Side-chain edits to a minibinder against a spider mite cystatin domain protein

The target was a cystatin domain-containing protein from the spider mite Tetranychus urticae, and the starting design was a helical minibinder of 94 residues.

Target sequence: MQFFMLTVCLFGTVFAKSPSTEWTPLPVDDPTVIKLAKQAVADVNSQEKFTYNKLIVITEAKSVVDDGVTYMLKMIIQKTYCPLSKPYHDDCEINQGLPGSTCIVDAHKPVGSEEIKIGRLQCDEIPQPPS

Starting binder sequence: NEIKEELDKLEKVLKETRDGKKIAKAAKRLVIAMAKEPMDEDLIKKARKVLARMYNVRRELGPSAPGAGLVYIFQHVIKEPIEKGEEELEEAKQ

The site on the target combined strand residues, including I56, V57, T59 and I76, with loop residues, including V28, D29, I94, Q96 and the proline-rich stretch from I126 to P130. All structures and binding changes described here were computational predictions, not experimental observations. Each candidate was made from, and compared with, the best design up to that point, called the parent sequence. Edits always refer to the binder.

The Y72D/E80Q candidate was predicted to bind the target far worse than the parent sequence. In helix 4, binder Y72 had hydrogen-bonded to the backbone of target P127 and rested against P129, whereas D72 only grazed this stretch. Q80 lacked the salt bridge from E80 to target K74, and binder A35 lost contact with target T59. A charged aspartate may suit the proline-rich surface poorly, but the two edits were not separated.

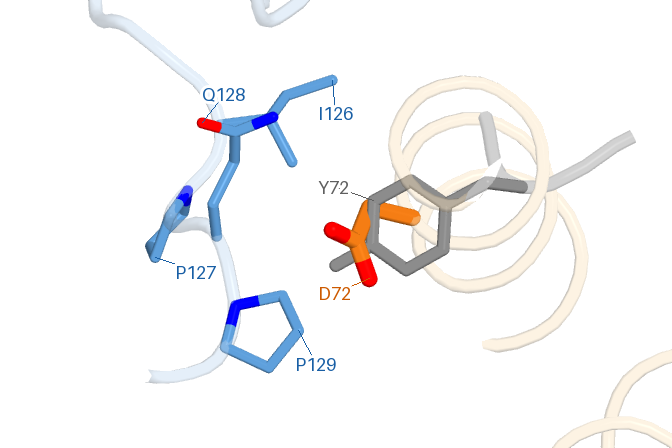
Y72D beside target I126, P127, Q128 and P129, with the old side chain in gray, the new one in orange and target residues in blue. The close-ups each come from a single predicted structure, whose polar contacts are dashed; the text follows the consensus of the predictions, so the two can differ.

The model output for P66H/F74W was severely impaired binding. Binder P66, in the loop before helix 4, had only brushed target Q96, while binder F74 had lain against target I56 and V57. The candidate could not be placed reliably on the target, so its contacts were unknown. Tryptophan may have been too large for that hydrophobic patch, or the loop may have needed the rigidity of proline.

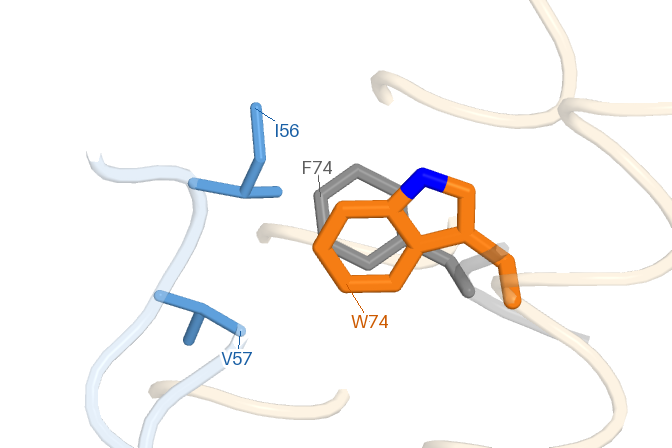
F74W with target I56 and V57.

The binder bearing L70F/H76L was predicted to engage the target much less tightly than the parent sequence. In helix 4, F70 kept the leucine's contacts with target I56 and I94 and added Q78, while L76 largely gave up the histidine's contact with target I126. Binder R58 and V77 gained contacts with target P129 and T59, respectively, but binder A65 and G69 lost their backbone hydrogen bonds to target Q96. The larger ring may have displaced the neighbouring backbone.

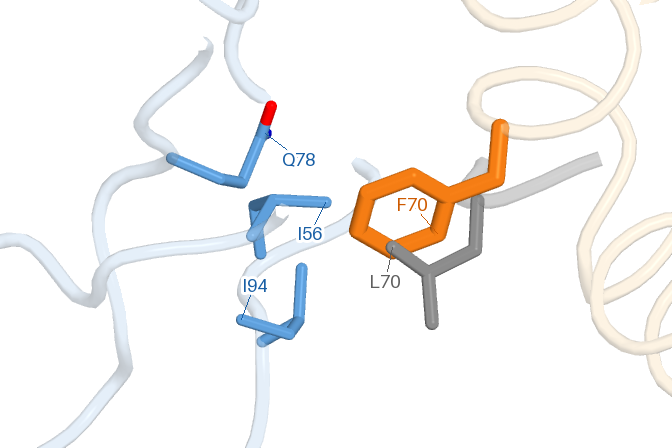
L70F with target I56, Q78 and I94.

The V31Y candidate showed far poorer predicted binding. Binder V31, in helix 2, had sat against target V57, and with tyrosine there no dependable binding arrangement emerged. This single edit suggested that the space between helix and strand could accept a small hydrophobic side chain but not a bulky aromatic one.

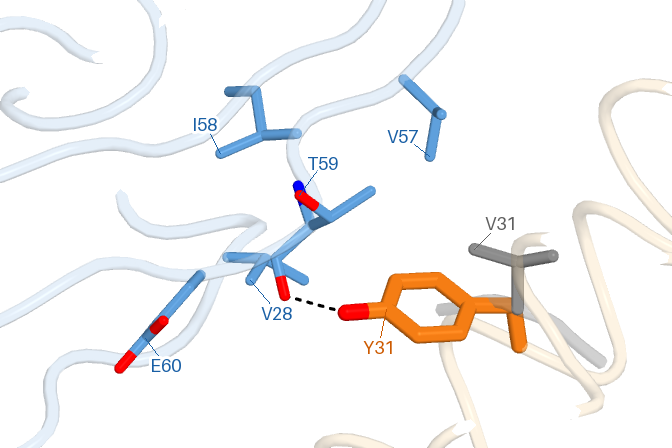
V31Y with target V28, V57, I58, T59 and E60.

Against the target, P63N/G69D made for a much worse binder in the prediction. Binder P63 had lightly touched target Q96 from the loop, and N63 made no lasting contact. Near the start of helix 4, D69 leaned against Q96 but lacked the backbone hydrogen bond that G69 had formed. Either the added side chain or the loss of proline could have disturbed the fit around Q96.

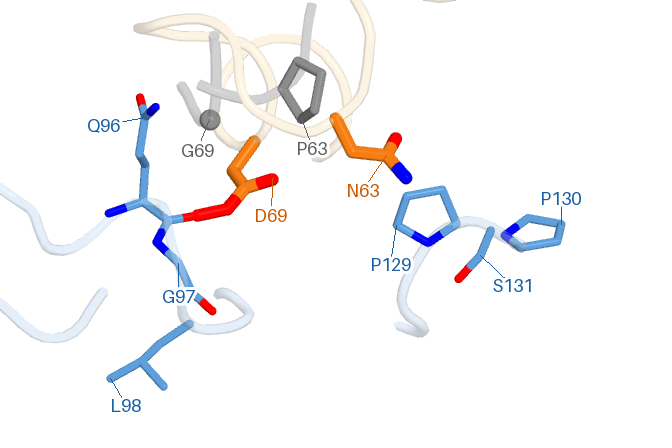
G69D and P63N with target Q96, G97, L98, P129, P130 and S131.

The L70Q candidate was predicted to bind the target worse. Binder L70 had nestled against target I56 and I94, whereas Q70 instead contacted target Q96 and formed a backbone hydrogen bond with it. Binder A65 lost its own bond to Q96. The new polar contact apparently did not compensate for these losses, consistent with a preference for leucine beside the two isoleucines.

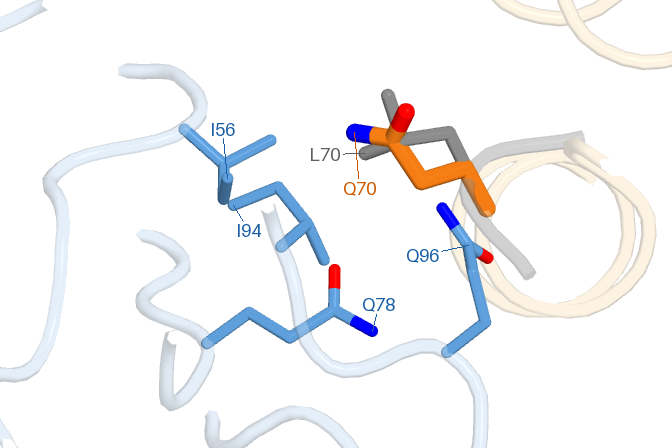
L70Q with target I56, Q78, I94 and Q96.

For Y72F, the model indicated essentially unaltered binding. Removing the hydroxyl eliminated the hydrogen bond to the backbone of target P127, while the remaining ring lay against target Q128 and P129. That bond therefore seemed dispensable, and the parent sequence was retained.

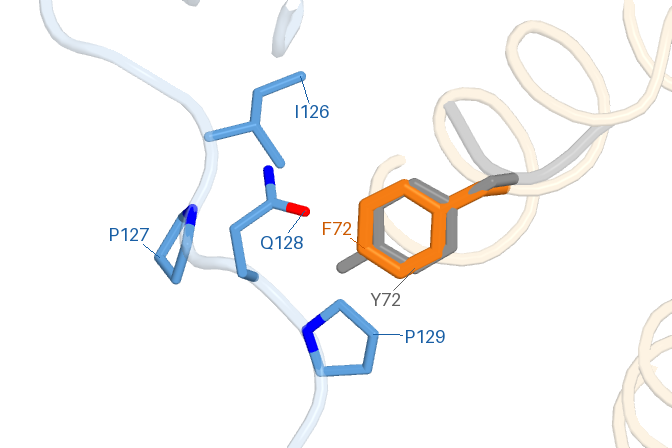
Y72F with target I126, P127, Q128 and P129.

The binder bearing Y72N was expected to engage the target about as tightly as the parent sequence. Asparagine also lacked the bond to target P127 but still met P129, so an aromatic ring was apparently not essential. Its similarity in size to aspartate suggested that Y72D/E80Q had suffered from the negative charge at position 72 or from E80Q. Y72N was not carried forward.

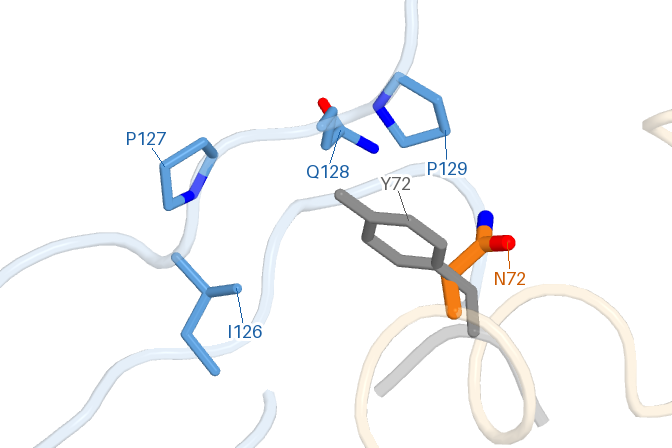
Y72N with target I126, P127, Q128 and P129.

The K28M/K36Y candidate showed poorer computed binding. In helix 2, M28 kept the lysine's contact with target V57 but not its hydrogen bond to the backbone of target I56. Y36 replaced a salt bridge to target D29 with hydrogen bonds to D29 and the V28 backbone, and lay against target P27 and V28. Binder A35 lost its contacts with target V28 and T59. The tyrosine's new contacts apparently did not offset the combined losses.

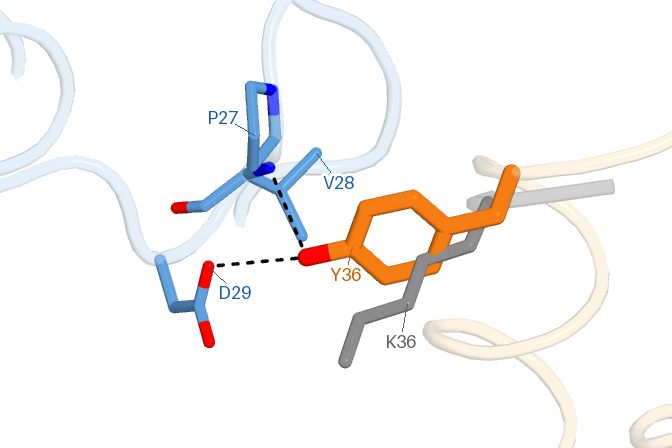
K36Y with target P27, V28 and D29.

R58Y/Y72W made for a better predicted binder. In helix 3, Y58 settled against target P129, which R58 had scarcely reached. Binder W72 preserved the hydrogen bond to the target P127 backbone and extended across Q128, P129 and P130. Aromatic faces stack well against proline rings, which may explain the gain, although neither edit was tested alone. Both were carried forward into a new parent sequence.

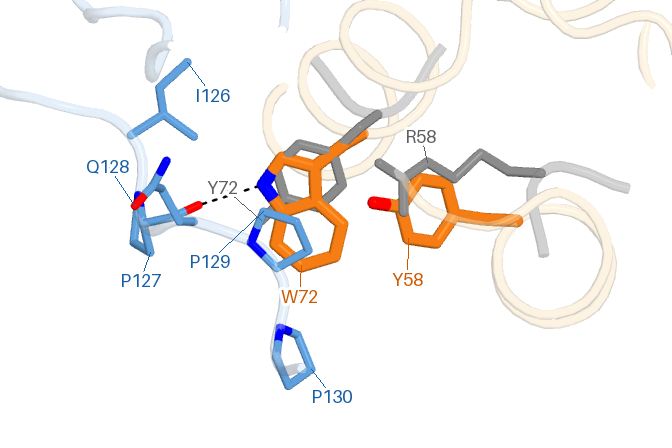
Y72W and R58Y with target I126, P127, Q128, P129 and P130.

The H76Y/V77A candidate was predicted to bind the target better. Binder Y76 contacted target I126 and P127, as the histidine had in this parent sequence. The smaller A77 drew back from target I76, only skimming it and T59, while binder I73 gained contact with target I76. A broader ring and a closer fit of helix 4 were both plausible explanations. The pair joined the parent sequence.

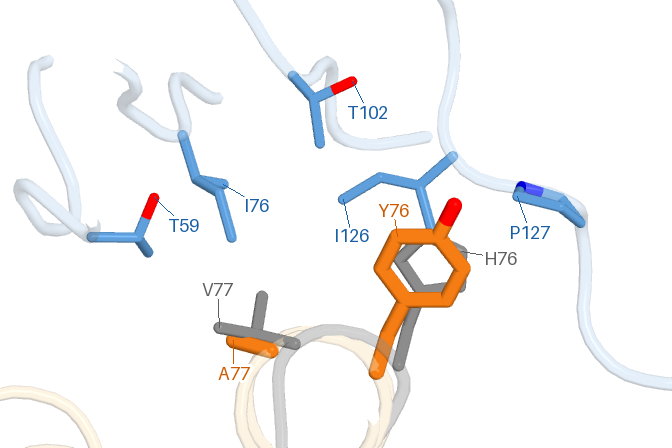
H76Y and V77A with target T59, I76, T102, I126 and P127.

The model output for P63N/W72V was greatly impaired binding. Binder W72 had spanned target P127 to P130 and binder P63 had grazed Q96, but the candidate had no trustworthy position on the target. Valine could not be expected to cover the same surface as tryptophan. However, small asparagine had been tolerated at position 72, and P63N had already appeared in a much weaker prediction, so the loop edit may have contributed.

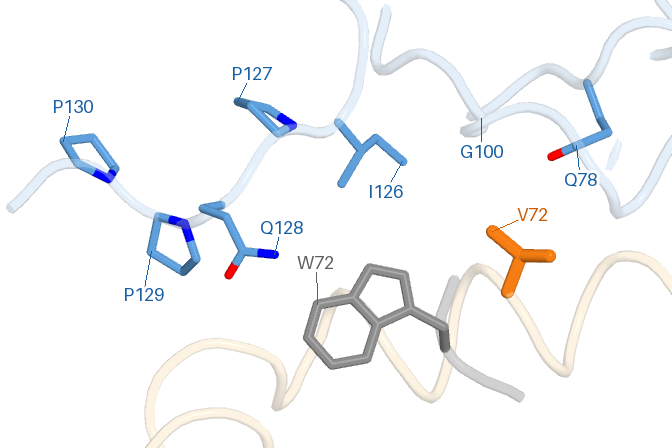
W72V with target Q78, G100, I126, P127, Q128, P129 and P130.

The binder bearing P63E/A65G was predicted to engage the target less tightly than the parent sequence. E63 lost the proline's faint contact with target Q96, and G65 lost the alanine's backbone hydrogen bond to it. Both edits would be expected to loosen the loop, which may have made that bond harder to maintain.

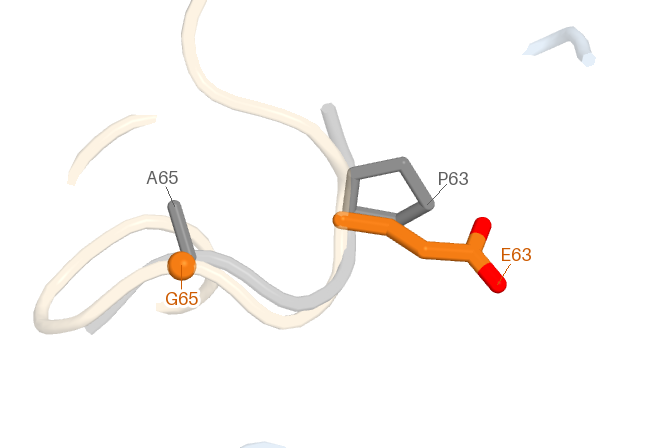
P63E and A65G, with no target residue close enough to be drawn.

The A65I/P66D candidate showed poorer modelled binding. Binder I65 had no persistent target contact in place of the alanine's backbone bond to target Q96, while D66 remained as marginal to Q96 as the proline had been. The bond had now disappeared with both a smaller and a larger residue at position 65, suggesting a dependence on loop shape, although each had come with a proline replacement.

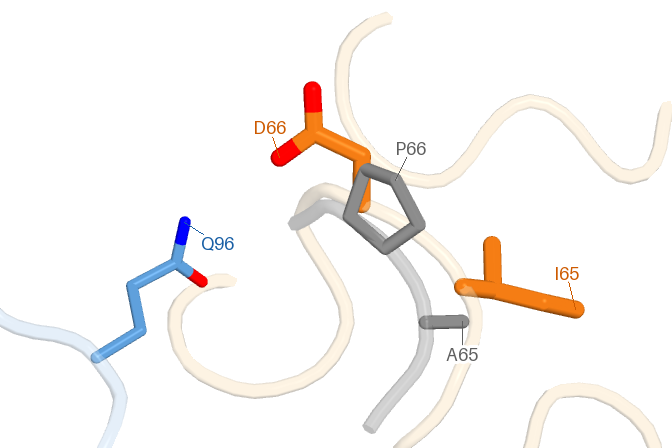
A65I and P66D with target Q96.

Against the target, G67S/L70M made for a worse binder in the model. Binder S67 formed a backbone hydrogen bond to target Q96, which G67 only brushed in this parent sequence, and M70 retained the leucine's contacts with target I56 and I94. Binder A65, however, lost its bond to Q96. That loss had accompanied every replacement of L70, so leucine may have helped position the loop.

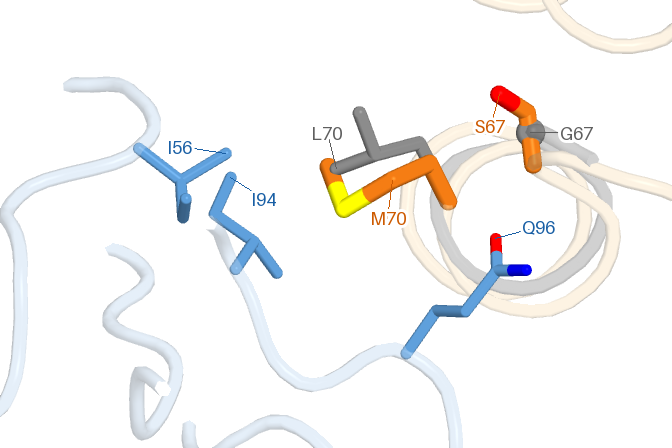
L70M and G67S with target I56, I94 and Q96.

The P81L candidate was predicted to bind the target better. Binder P81, in helix 4, had made no consistent target contact, and L81 only just reached target T59. The salt bridge from binder E80 to target K74 was lost. These contacts did not explain the gain, which may instead have come from removing a helix-distorting proline. P81L was carried forward.

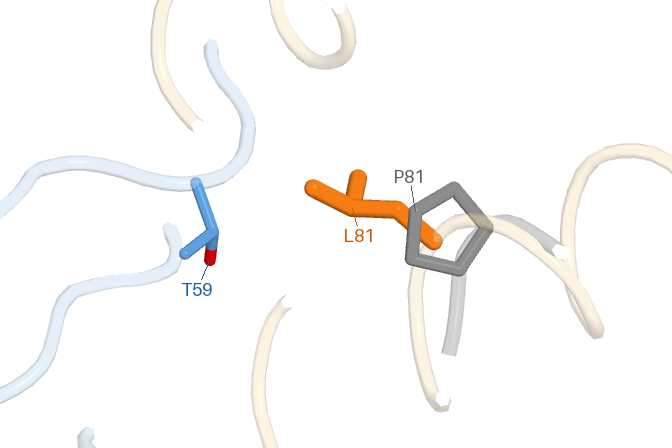
P81L with target T59.

For P66K, the model gave roughly unaltered binding. Like the proline, binder K66 made only glancing contact with target Q96. This tolerance suggested that the partner edits F74W and A65I had mattered more in the earlier pairs, although histidine and aspartate were never tested alone at position 66. The parent sequence was kept.

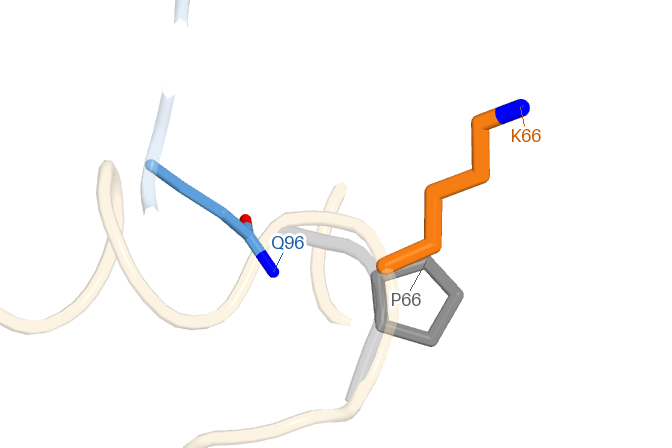
P66K with target Q96.

The binder bearing Y58R/Y76A was predicted to engage the target far less tightly than the parent sequence. R58 hardly reached target P129, where the tyrosine had rested, and A76 kept only a trace of contact with target I126 and none with P127. Binder I73 gained contact with target G100, while binder L70 lost target I56. The result supported the value of aromatic cover on the proline-rich stretch, without showing which tyrosine mattered more.

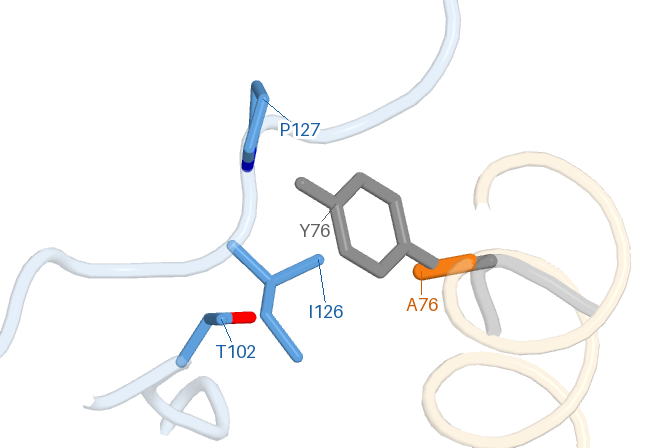
Y76A with target T102, I126 and P127.

The best design overall carried R58Y/Y72W/H76Y/V77A/P81L. It was predicted to bind far better than the starting design, with a confidently modelled interface that also included a salt bridge from binder K84 to target E60.

Final binder sequence: NEIKEELDKLEKVLKETRDGKKIAKAAKRLVIAMAKEPMDEDLIKKARKVLARMYNVYRELGPSAPGAGLVWIFQYAIKELIEKGEEELEEAKQ

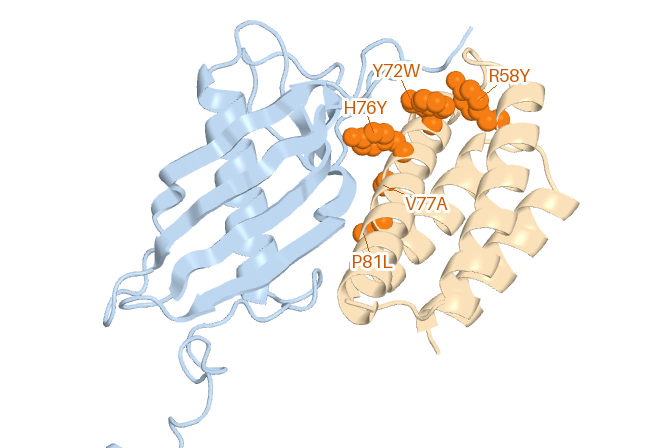
The whole final complex, with the target in pale blue, the binder in pale orange and side chains that differ from the start as orange spheres.

Taken together, the predictions favored aromatic side chains at binder positions 58, 72 and 76, covering target I126 to P130, although these were introduced in pairs of edits and position 72 also tolerated asparagine. They favored hydrophobic residues of fitting size on the strands: binder V31 against target V57, L70 against target I56 and I94, F74 against target I56 and V57, and I73 against target I76, with a small alanine nearby at binder position 77. Leucine was preferred to proline at binder position 81. In helix 2, the preferred design kept A35 against target V28 and T59, and lysines at positions 28 and 36 to bond with the target I56 backbone and D29.

The predictions also favored preserving the backbone hydrogen bonds from binder A65, G67, A68 and G69 to target Q96. Every candidate seen to lose the A65 bond had weaker predicted binding, even when a new bond to Q96 appeared. They argued most directly against bulk at binder position 31 and a polar side chain at 70 and, on the weaker evidence of paired edits, against enlarging F74, placing aspartate or valine at 72, or replacing P63 and the small residues around Q96.